Mutating a minibinder against RuvC

The target is the bacterial crossover junction endodeoxyribonuclease RuvC.

Target sequence: MKVMGIDPGFSRTGFGIISPEGVRFGVIKGGRGPKQERMMRICEELERIMKREKPDAIILEEFYYGKNARTLSVLSELKGAIIYLAGKRKIKVYEFPASEIKKGITGNGNASKEQVNRMVKELLHIEGNIPDDASDALASAYFFMVRNDMGD

Starting binder sequence: SRFRKPADGEDFTVYSLGLRHAELLQRELEARERAVRASGREPSAKARRETRGVRELRDKLRRELAANQ

Backbone model:
Amino acid sequence: MKVMGIDPGFSRTGFGIISPEGVRFGVIKGGRGPKQERMMRICEELERIMKREKPDAIILEEFYYGKNARTLSVLSELKGAIIYLAGKRKIKVYEFPASEIKKGITGNGNASKEQVNRMVKELLHIEGNIPDDASDALASAYFFMVRNDMGD
Amino acid sequence: SRFRKPADGEDFTVYSLGLRHAELLQRELEARERAVRASGREPSAKARRETRGVRELRDKLRRELAANQ
């Protein structure tokens, strides 16, 4: 089973893919310019990745009300676009609260990005620095794999 | 983007990753409990339950991997 996590963001979108063949991850930069152009760049790259990798599932974090309602609204737009792209390719999308993913990965639902990053690196034996956006995406993918296959 | 292949003898199955994850968590939680005791305190009941739960998961995964090998 091949699982792809996505950490959406208009400046930076992280992705992480876990499969028996290995682990692939990276960050997609939205670049400069209006939100519409940044969304196009991110979505074009995500669609290219979906076509190439053909994941069995895509994992997103549920967005809770944060301190910035405008940021939540904007990210919801990008998440909707991702769901649409996955739907065109018949890839099922699953969503989990960030606190559940953090708790599952580190044992702490309020874990810092650094704590999640460190655990992901150790779990997957990734050498060198890994961007937080990519580690969050990998954490989501791993969380789903365990929940789906172990079924407890 | 970066790609990491499994090394020789490495396995990216859910059971193998799950066991490794449980071993890492147990190491971290036990170190945290040792630090609390070194400061002259006892870990909370919640912390002890978390450590026990991870230990039980690790032991379960070890048994399941042994049964399938």

All structures and outcomes here are model predictions, and none has been tested in an experiment.

Is mutating the binder with E42P+E64Y expected to strengthen, weaken or preserve binding? Prediction: it strengthens binding, by this estimate, and the variant becomes the baseline, the design that further mutations build on. Neither position holds a steady target contact before or after, so contacts don't explain the gain. Proline may stiffen the loop at 42, but its effect can't be separated from that of the tyrosine in helix 2.

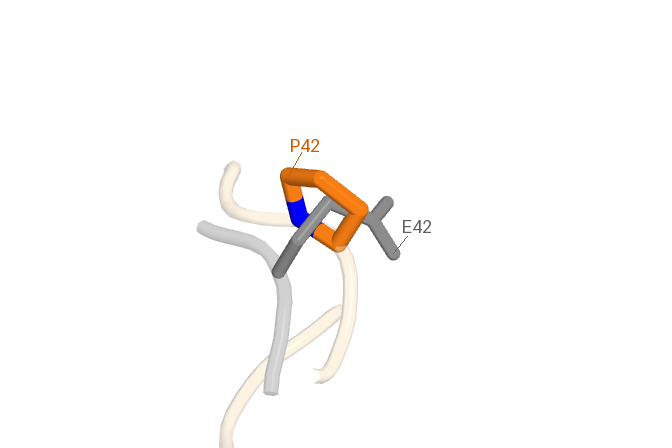
E42P, with no target residue near enough to draw; close-ups show old side chains in gray, new ones in orange and target residues in blue. Only one of the repeated predictions is pictured each time, with dashes for its possible hydrogen bonds; the text goes by what most predictions agree on, which may be fewer bonds.

What does R4S+H21F+E28V do to target engagement? Prediction: probably far weaker engagement, so the baseline stays. In the baseline, binder R4 hydrogen-bonds to the backbone of target L124 and H125. On helix 1, H21 hydrogen-bonds to target G104, I105 and Y142, and E28 forms a salt bridge with target R118. The variant has no reliable placement, plausibly because serine lacks arginine's reach and the two hydrophobic replacements can't supply those polar links.

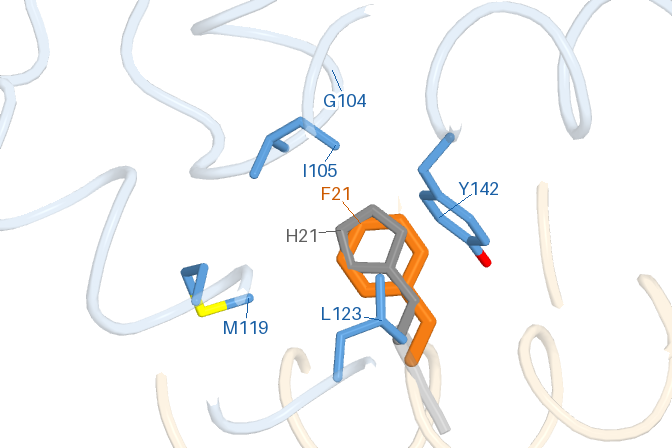
H21F with target G104, I105, M119, L123 and Y142.

How does V14I+Y15F+L17Q change predicted affinity? Prediction: it probably lowers it sharply, and the mutations are dropped. These helix 1 residues normally cover a largely hydrophobic patch: V14 meets target M145, V146 and D149, Y15 meets target M150, and L17 meets target L124 and Y142. Putting polar glutamine there is a likely cost, though the modelled complex is too uncertain to confirm it.

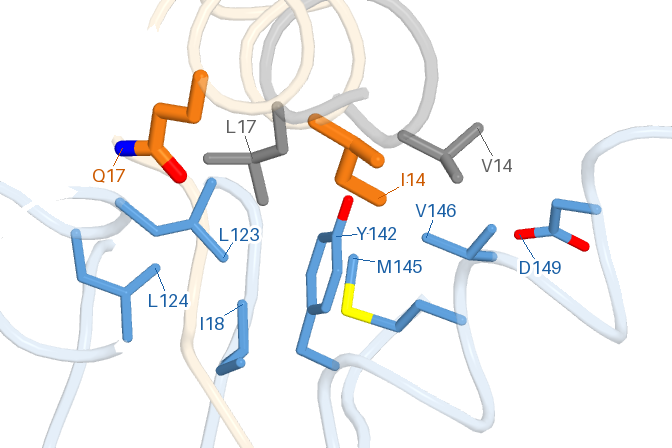
V14I+L17Q with target L124, Y142, M145, V146 and D149.

Suppose we need a binder at least as good as the baseline. Does F12Y+E28K+K60I clear that bar? Prediction: no, it falls far short, with no dependable binding position. Tyrosine adds a hydroxyl where the binder's loop rests on target G22 and V23, while lysine puts a positive charge where E28 paired with target R118. Either could hurt. Binder K60 had no lasting contact to lose.

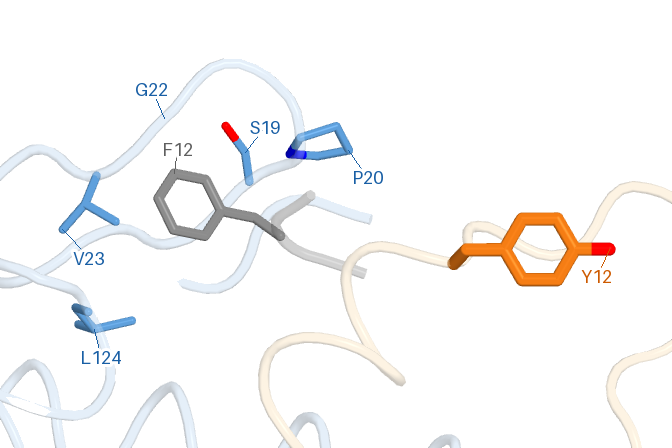
F12Y with target S19, P20, G22, V23 and L124.

Would R2E+F12Y+L24M strengthen, weaken or preserve modelled binding? Prediction: it weakens it greatly, by this estimate. Baseline R2 pairs its strand backbone with target F25 and hydrogen-bonds to the backbone of target E127 and N129. Binder L24 nestles against target M119, E122 and L123. The variant can't be placed confidently. F12Y recurs in a large loss, which makes it a suspect, but it never appears alone.

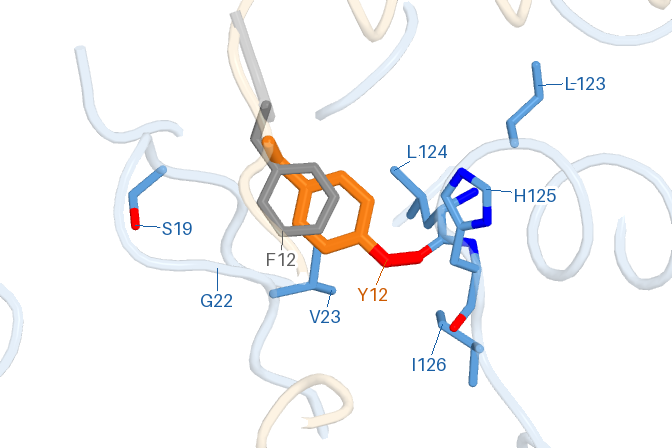
F12Y with target S19, G22, V23 and L123 through I126.

What is the consequence of K5P+F12L+T13S for engagement? Prediction: probably weaker engagement, and the baseline holds. All three sit in the loop after the binder's strand. The smaller L12 loses the hold that F12 had on target G22 and V23, and neither P5 nor S13 makes a steady contact. The binder shifts, bringing its F3 onto target V146 and breaking its R2 pairing with target F25, which may account for the loss.

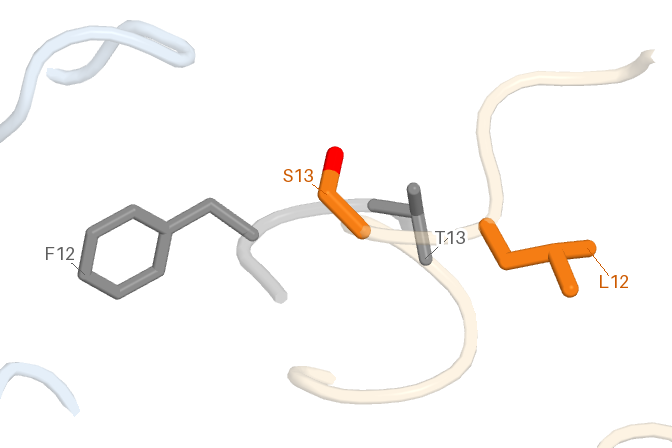
F12L+T13S, with no target residue near enough to draw.

How does G18V+A31R change expected affinity? Prediction: it probably leaves it about unchanged, so the variant isn't kept. On helix 1, valine reaches target V146 and M150, where glycine only grazed target Y142. However, binder R31 lands near the like charge of target R118, and binder V14 and L17 lose some packing. The gains and costs may cancel.

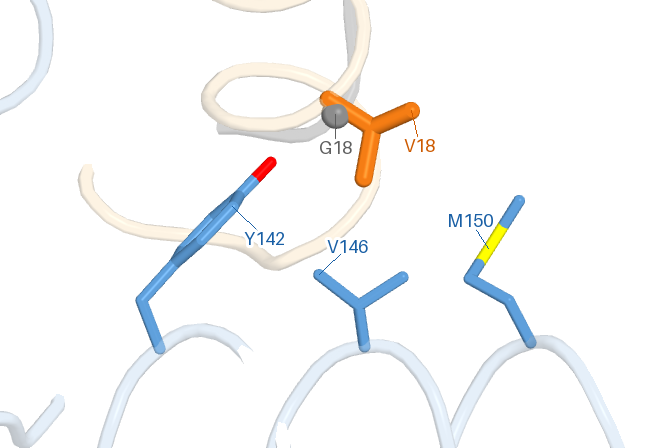
G18V with target Y142, V146 and M150.

Is R2D+F3W+G18W at least as good as the baseline? Prediction: yes, it roughly matches it, without replacing it. Binder D2 gives up the hydrogen bonds to target E127 and N129 but keeps the backbone pairing with target F25. Binder W3 covers target E21 through R24 as phenylalanine did, and binder W18 reaches target V146 and M150. Both sites appear to have room for a large ring.

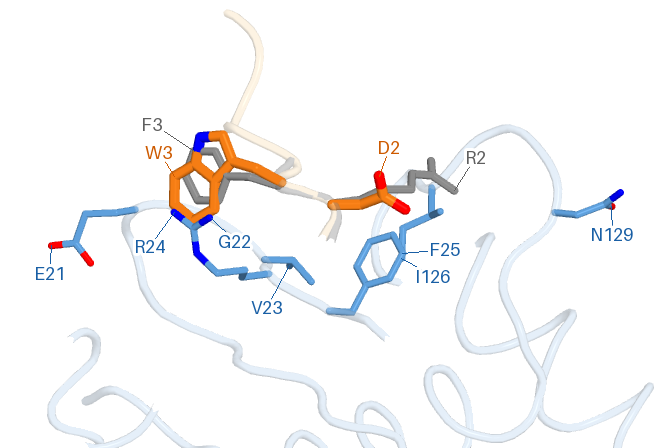
R2D+F3W with target E21 through F25, I126 and N129.

What is the best estimate for F3R+V14T+L25E: stronger, weaker or preserved binding? Prediction: much weaker, by this estimate, with no trustworthy bound arrangement. Each mutation makes a hydrophobic contact residue polar or charged: F3 against target E21 through R24, V14 against the target's M145 patch, and L25 against target T106. Losing so much nonpolar surface together is a reasonable explanation.

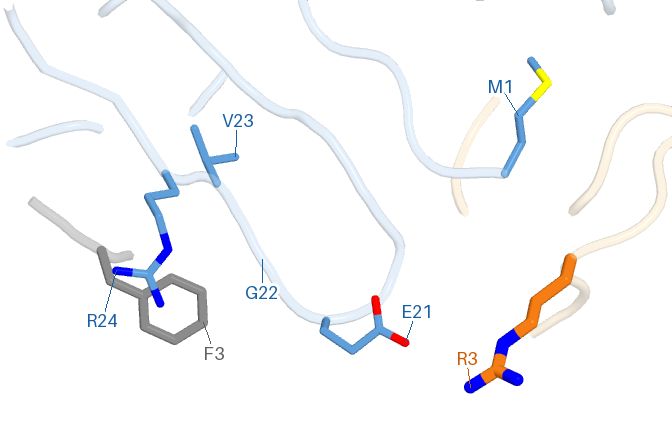
F3R with target M1 and E21 through R24.

What should R4M+F12I+R20H do to engagement? Prediction: probably far weaker engagement. Baseline R4 on the strand and R20 on helix 1 both lean on target H125 and hydrogen-bond to the target backbone around it. Methionine can't donate such side-chain bonds, histidine is shorter than arginine, and isoleucine reshapes the loop contact with target G22 and V23. With no clear placement for the variant, these remain possible causes.

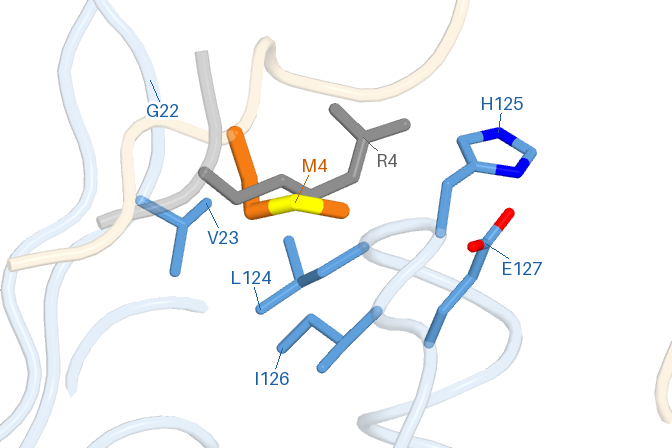
R4M with target G22, V23 and L124 through E127.

How does K5P+F12L+R37A change computed affinity? Prediction: it probably raises it greatly, and this becomes the baseline. Binder L12 settles against target S19 and G22, P5 brushes the same target turn, and A37 makes no steady contact. Helix 2 gains contacts, with E50 meeting target N108 and L57 meeting target G104, although some hydrogen bonds elsewhere disappear. The same K5P+F12L fared worse alongside T13S, so the accompanying mutation seems to matter, perhaps by altering how the helices sit.

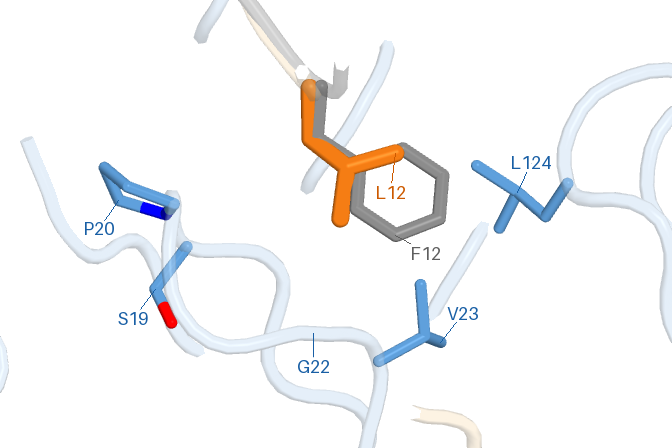
F12L with target S19, P20, G22, V23 and L124.

Does R2A+G18V+R41K meet the bar set by this baseline? Prediction: yes, it about matches it, but isn't carried forward. Even alanine at binder position 2 keeps the backbone pairing with target F25, suggesting that arginine's extra hydrogen bonds are dispensable. Binder V18 gains target V146, while binder F3 and L17 each lose some packing. Loop position 41 has no stable contact either way.

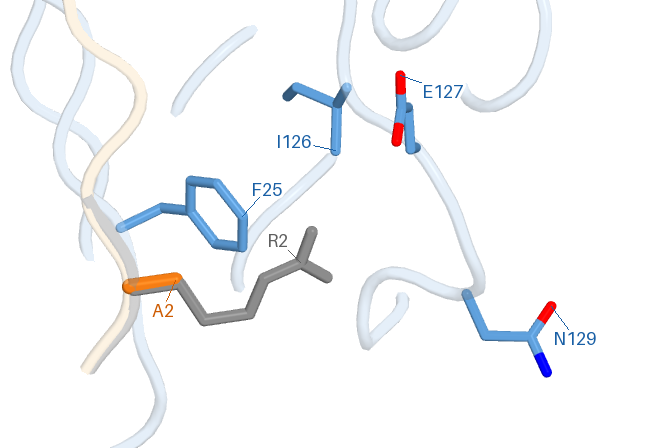
R2A with target F25, I126, E127 and N129.

Is E10K+E50L+L57Y predicted to strengthen, weaken or preserve binding? Prediction: it weakens it severely, by this estimate, leaving the binding position unresolved. Baseline L57 lies along target G104 through G107, where a bulkier tyrosine may not fit. E50L alters the neighboring contact with target N108, and E10K reverses a loop charge that only skims target H125. Disruption of helix 2's contacts is a plausible cause.

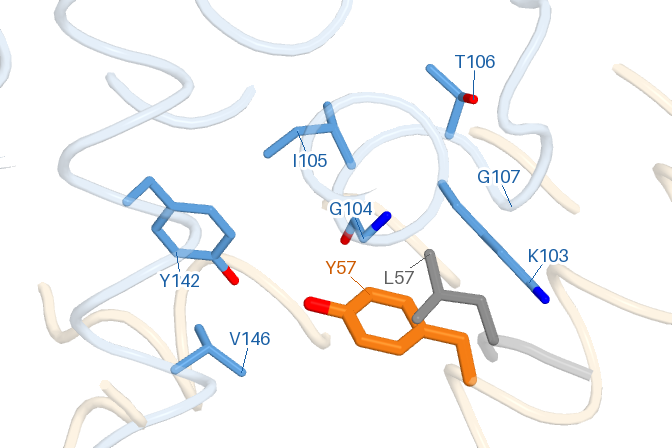
L57Y with target K103 through G107, Y142 and V146.

What does F3N+E10M mean for engagement? Prediction: probably far weaker engagement, with no convincing docked structure. Baseline F3 spreads across target E21 through R24, whereas binder E10 hardly touches target H125. Small, polar asparagine is therefore the likelier culprit. That fits the loss with arginine at position 3 and the tolerance of tryptophan, though none of these mutations is isolated.

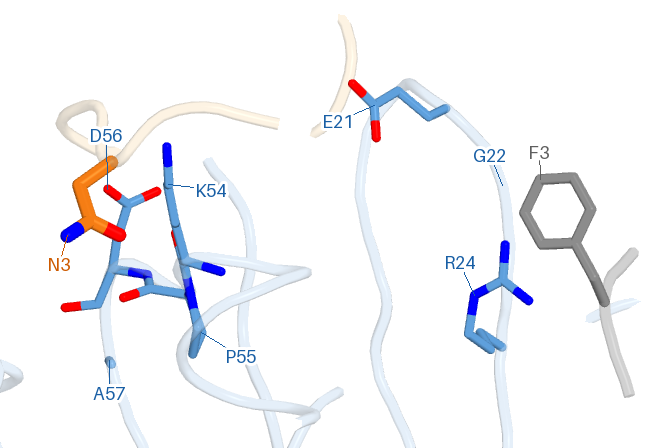
F3N with target E21, G22, R24 and K54 through A57.

How does V14L+L24N+E50L change modelled affinity? Prediction: it probably lowers it a great deal. Leucine may crowd the site where V14 meets target M145, V146 and D149. Asparagine removes hydrophobic bulk facing target M119 and L123, and E50L again changes the residue beside target N108. The variant has no settled placement, so the blame can't be divided.

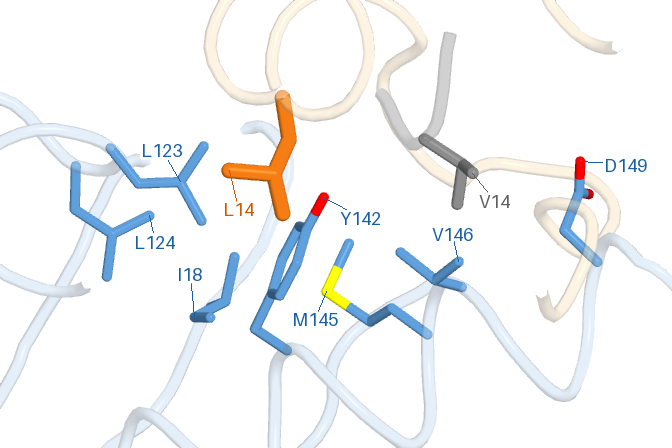
V14L with target Y142, M145, V146 and D149.

Can R2Q+E10H+R20N do at least as well as the baseline? Prediction: yes, it comes out about level, and the baseline stays. Binder Q2 keeps the pairing with target F25, and H10 rests against target H125. Binder N20, though short, hydrogen-bonds to target H125 and the backbone of target E122 and L123. Position 20 thus seems able to do without arginine's length and charge when its polar links survive.

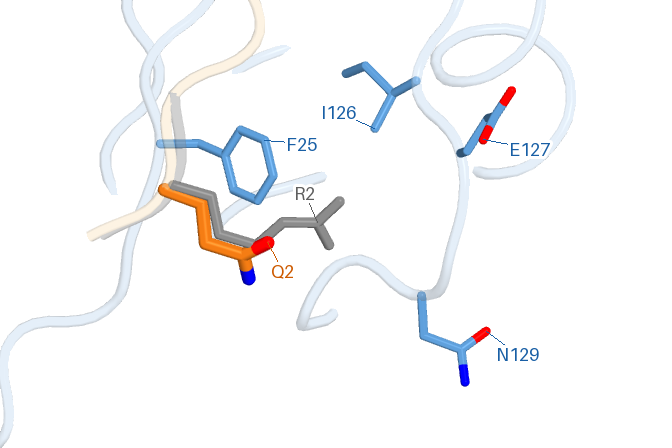
R2Q with target F25, I126, E127 and N129.

Should we expect E10L+G53S+Y64K to strengthen, weaken or preserve binding? Prediction: it weakens it greatly, by this estimate. In the current baseline, Y64 hydrogen-bonds to target D149 and lies against target D149 and M150, packing that lysine may not reproduce. Serine could crowd the close approach of binder G53 to target G107 and N108, while E10L changes a marginal contact. The variant's geometry is too uncertain to decide among these.

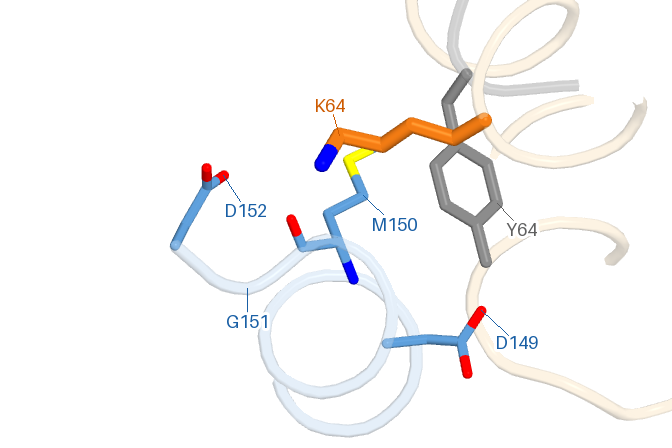
Y64K with target D149 through D152.

What is the consequence of T13S+G18V+A31R for engagement? Prediction: probably stronger engagement, and the mutations are kept. Binder V18 packs against target V146, and binder R4 regains a hydrogen bond to the backbone of target H125, although binder L17 loses target L124. Neither S13 nor R31 makes a steady contact. G18V+A31R was neutral on an earlier baseline, where R31 sat near target R118. The absence of that repulsion may help, but G18V has also been neutral without A31R, so contacts explain this gain only partly.

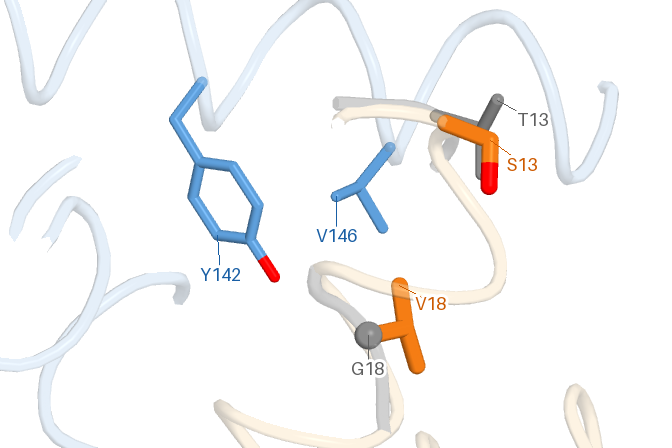
T13S+G18V with target Y142 and V146.

This variant is the best overall, predicted to be far better than the start. It carries K5P+F12L+T13S+G18V+A31R+R37A+E42P+E64Y, and its interface is modelled with confidence.

Final binder sequence: SRFRPPADGEDLSVYSLVLRHAELLQRELERRERAVAASGRPPSAKARRETRGVRELRDKLRRYLAANQ

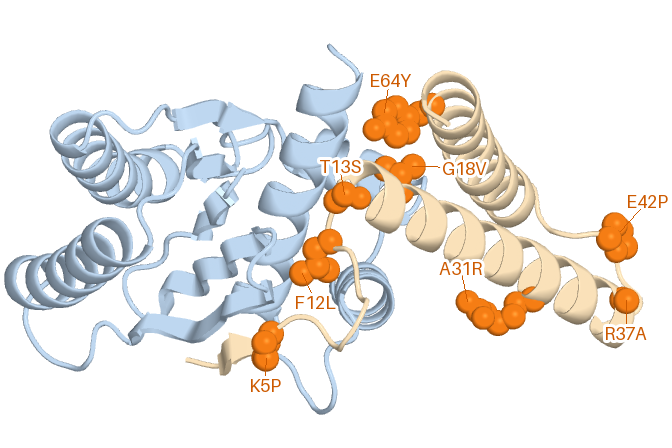
The final complex, with the target in pale blue, the binder in pale orange and side chains that differ from the start as orange spheres.

So what does RuvC want from a binder? The predictions favor a short strand whose positions 2 and 4 pair with the backbone of target F25 and V23. The side chain at 2 can vary, while an aromatic ring at 3 and arginine at 4 appear preferable. In the following loop, leucine at 12 can cover target G22, depending on the surrounding sequence.

On helix 1, they favor hydrophobic residues at 14, 17 and 24 against target M119, L123, Y142, M145 and V146, with room for another at 18. Hydrogen-bonding residues at 20 and 21 serve target H125, I105 and Y142. On helix 2, they favor glutamate at 50 beside target N108, leucine at 57 along target G104 through G107, and tyrosine at 64 against target D149 and M150.

The predictions disfavor variants that put polar residues at the hydrophobic contacts, strip hydrogen-bonding groups from positions 4 and 21, or add bulk at 53 and 57. Because the mutations come in groups, each of these preferences is an inference.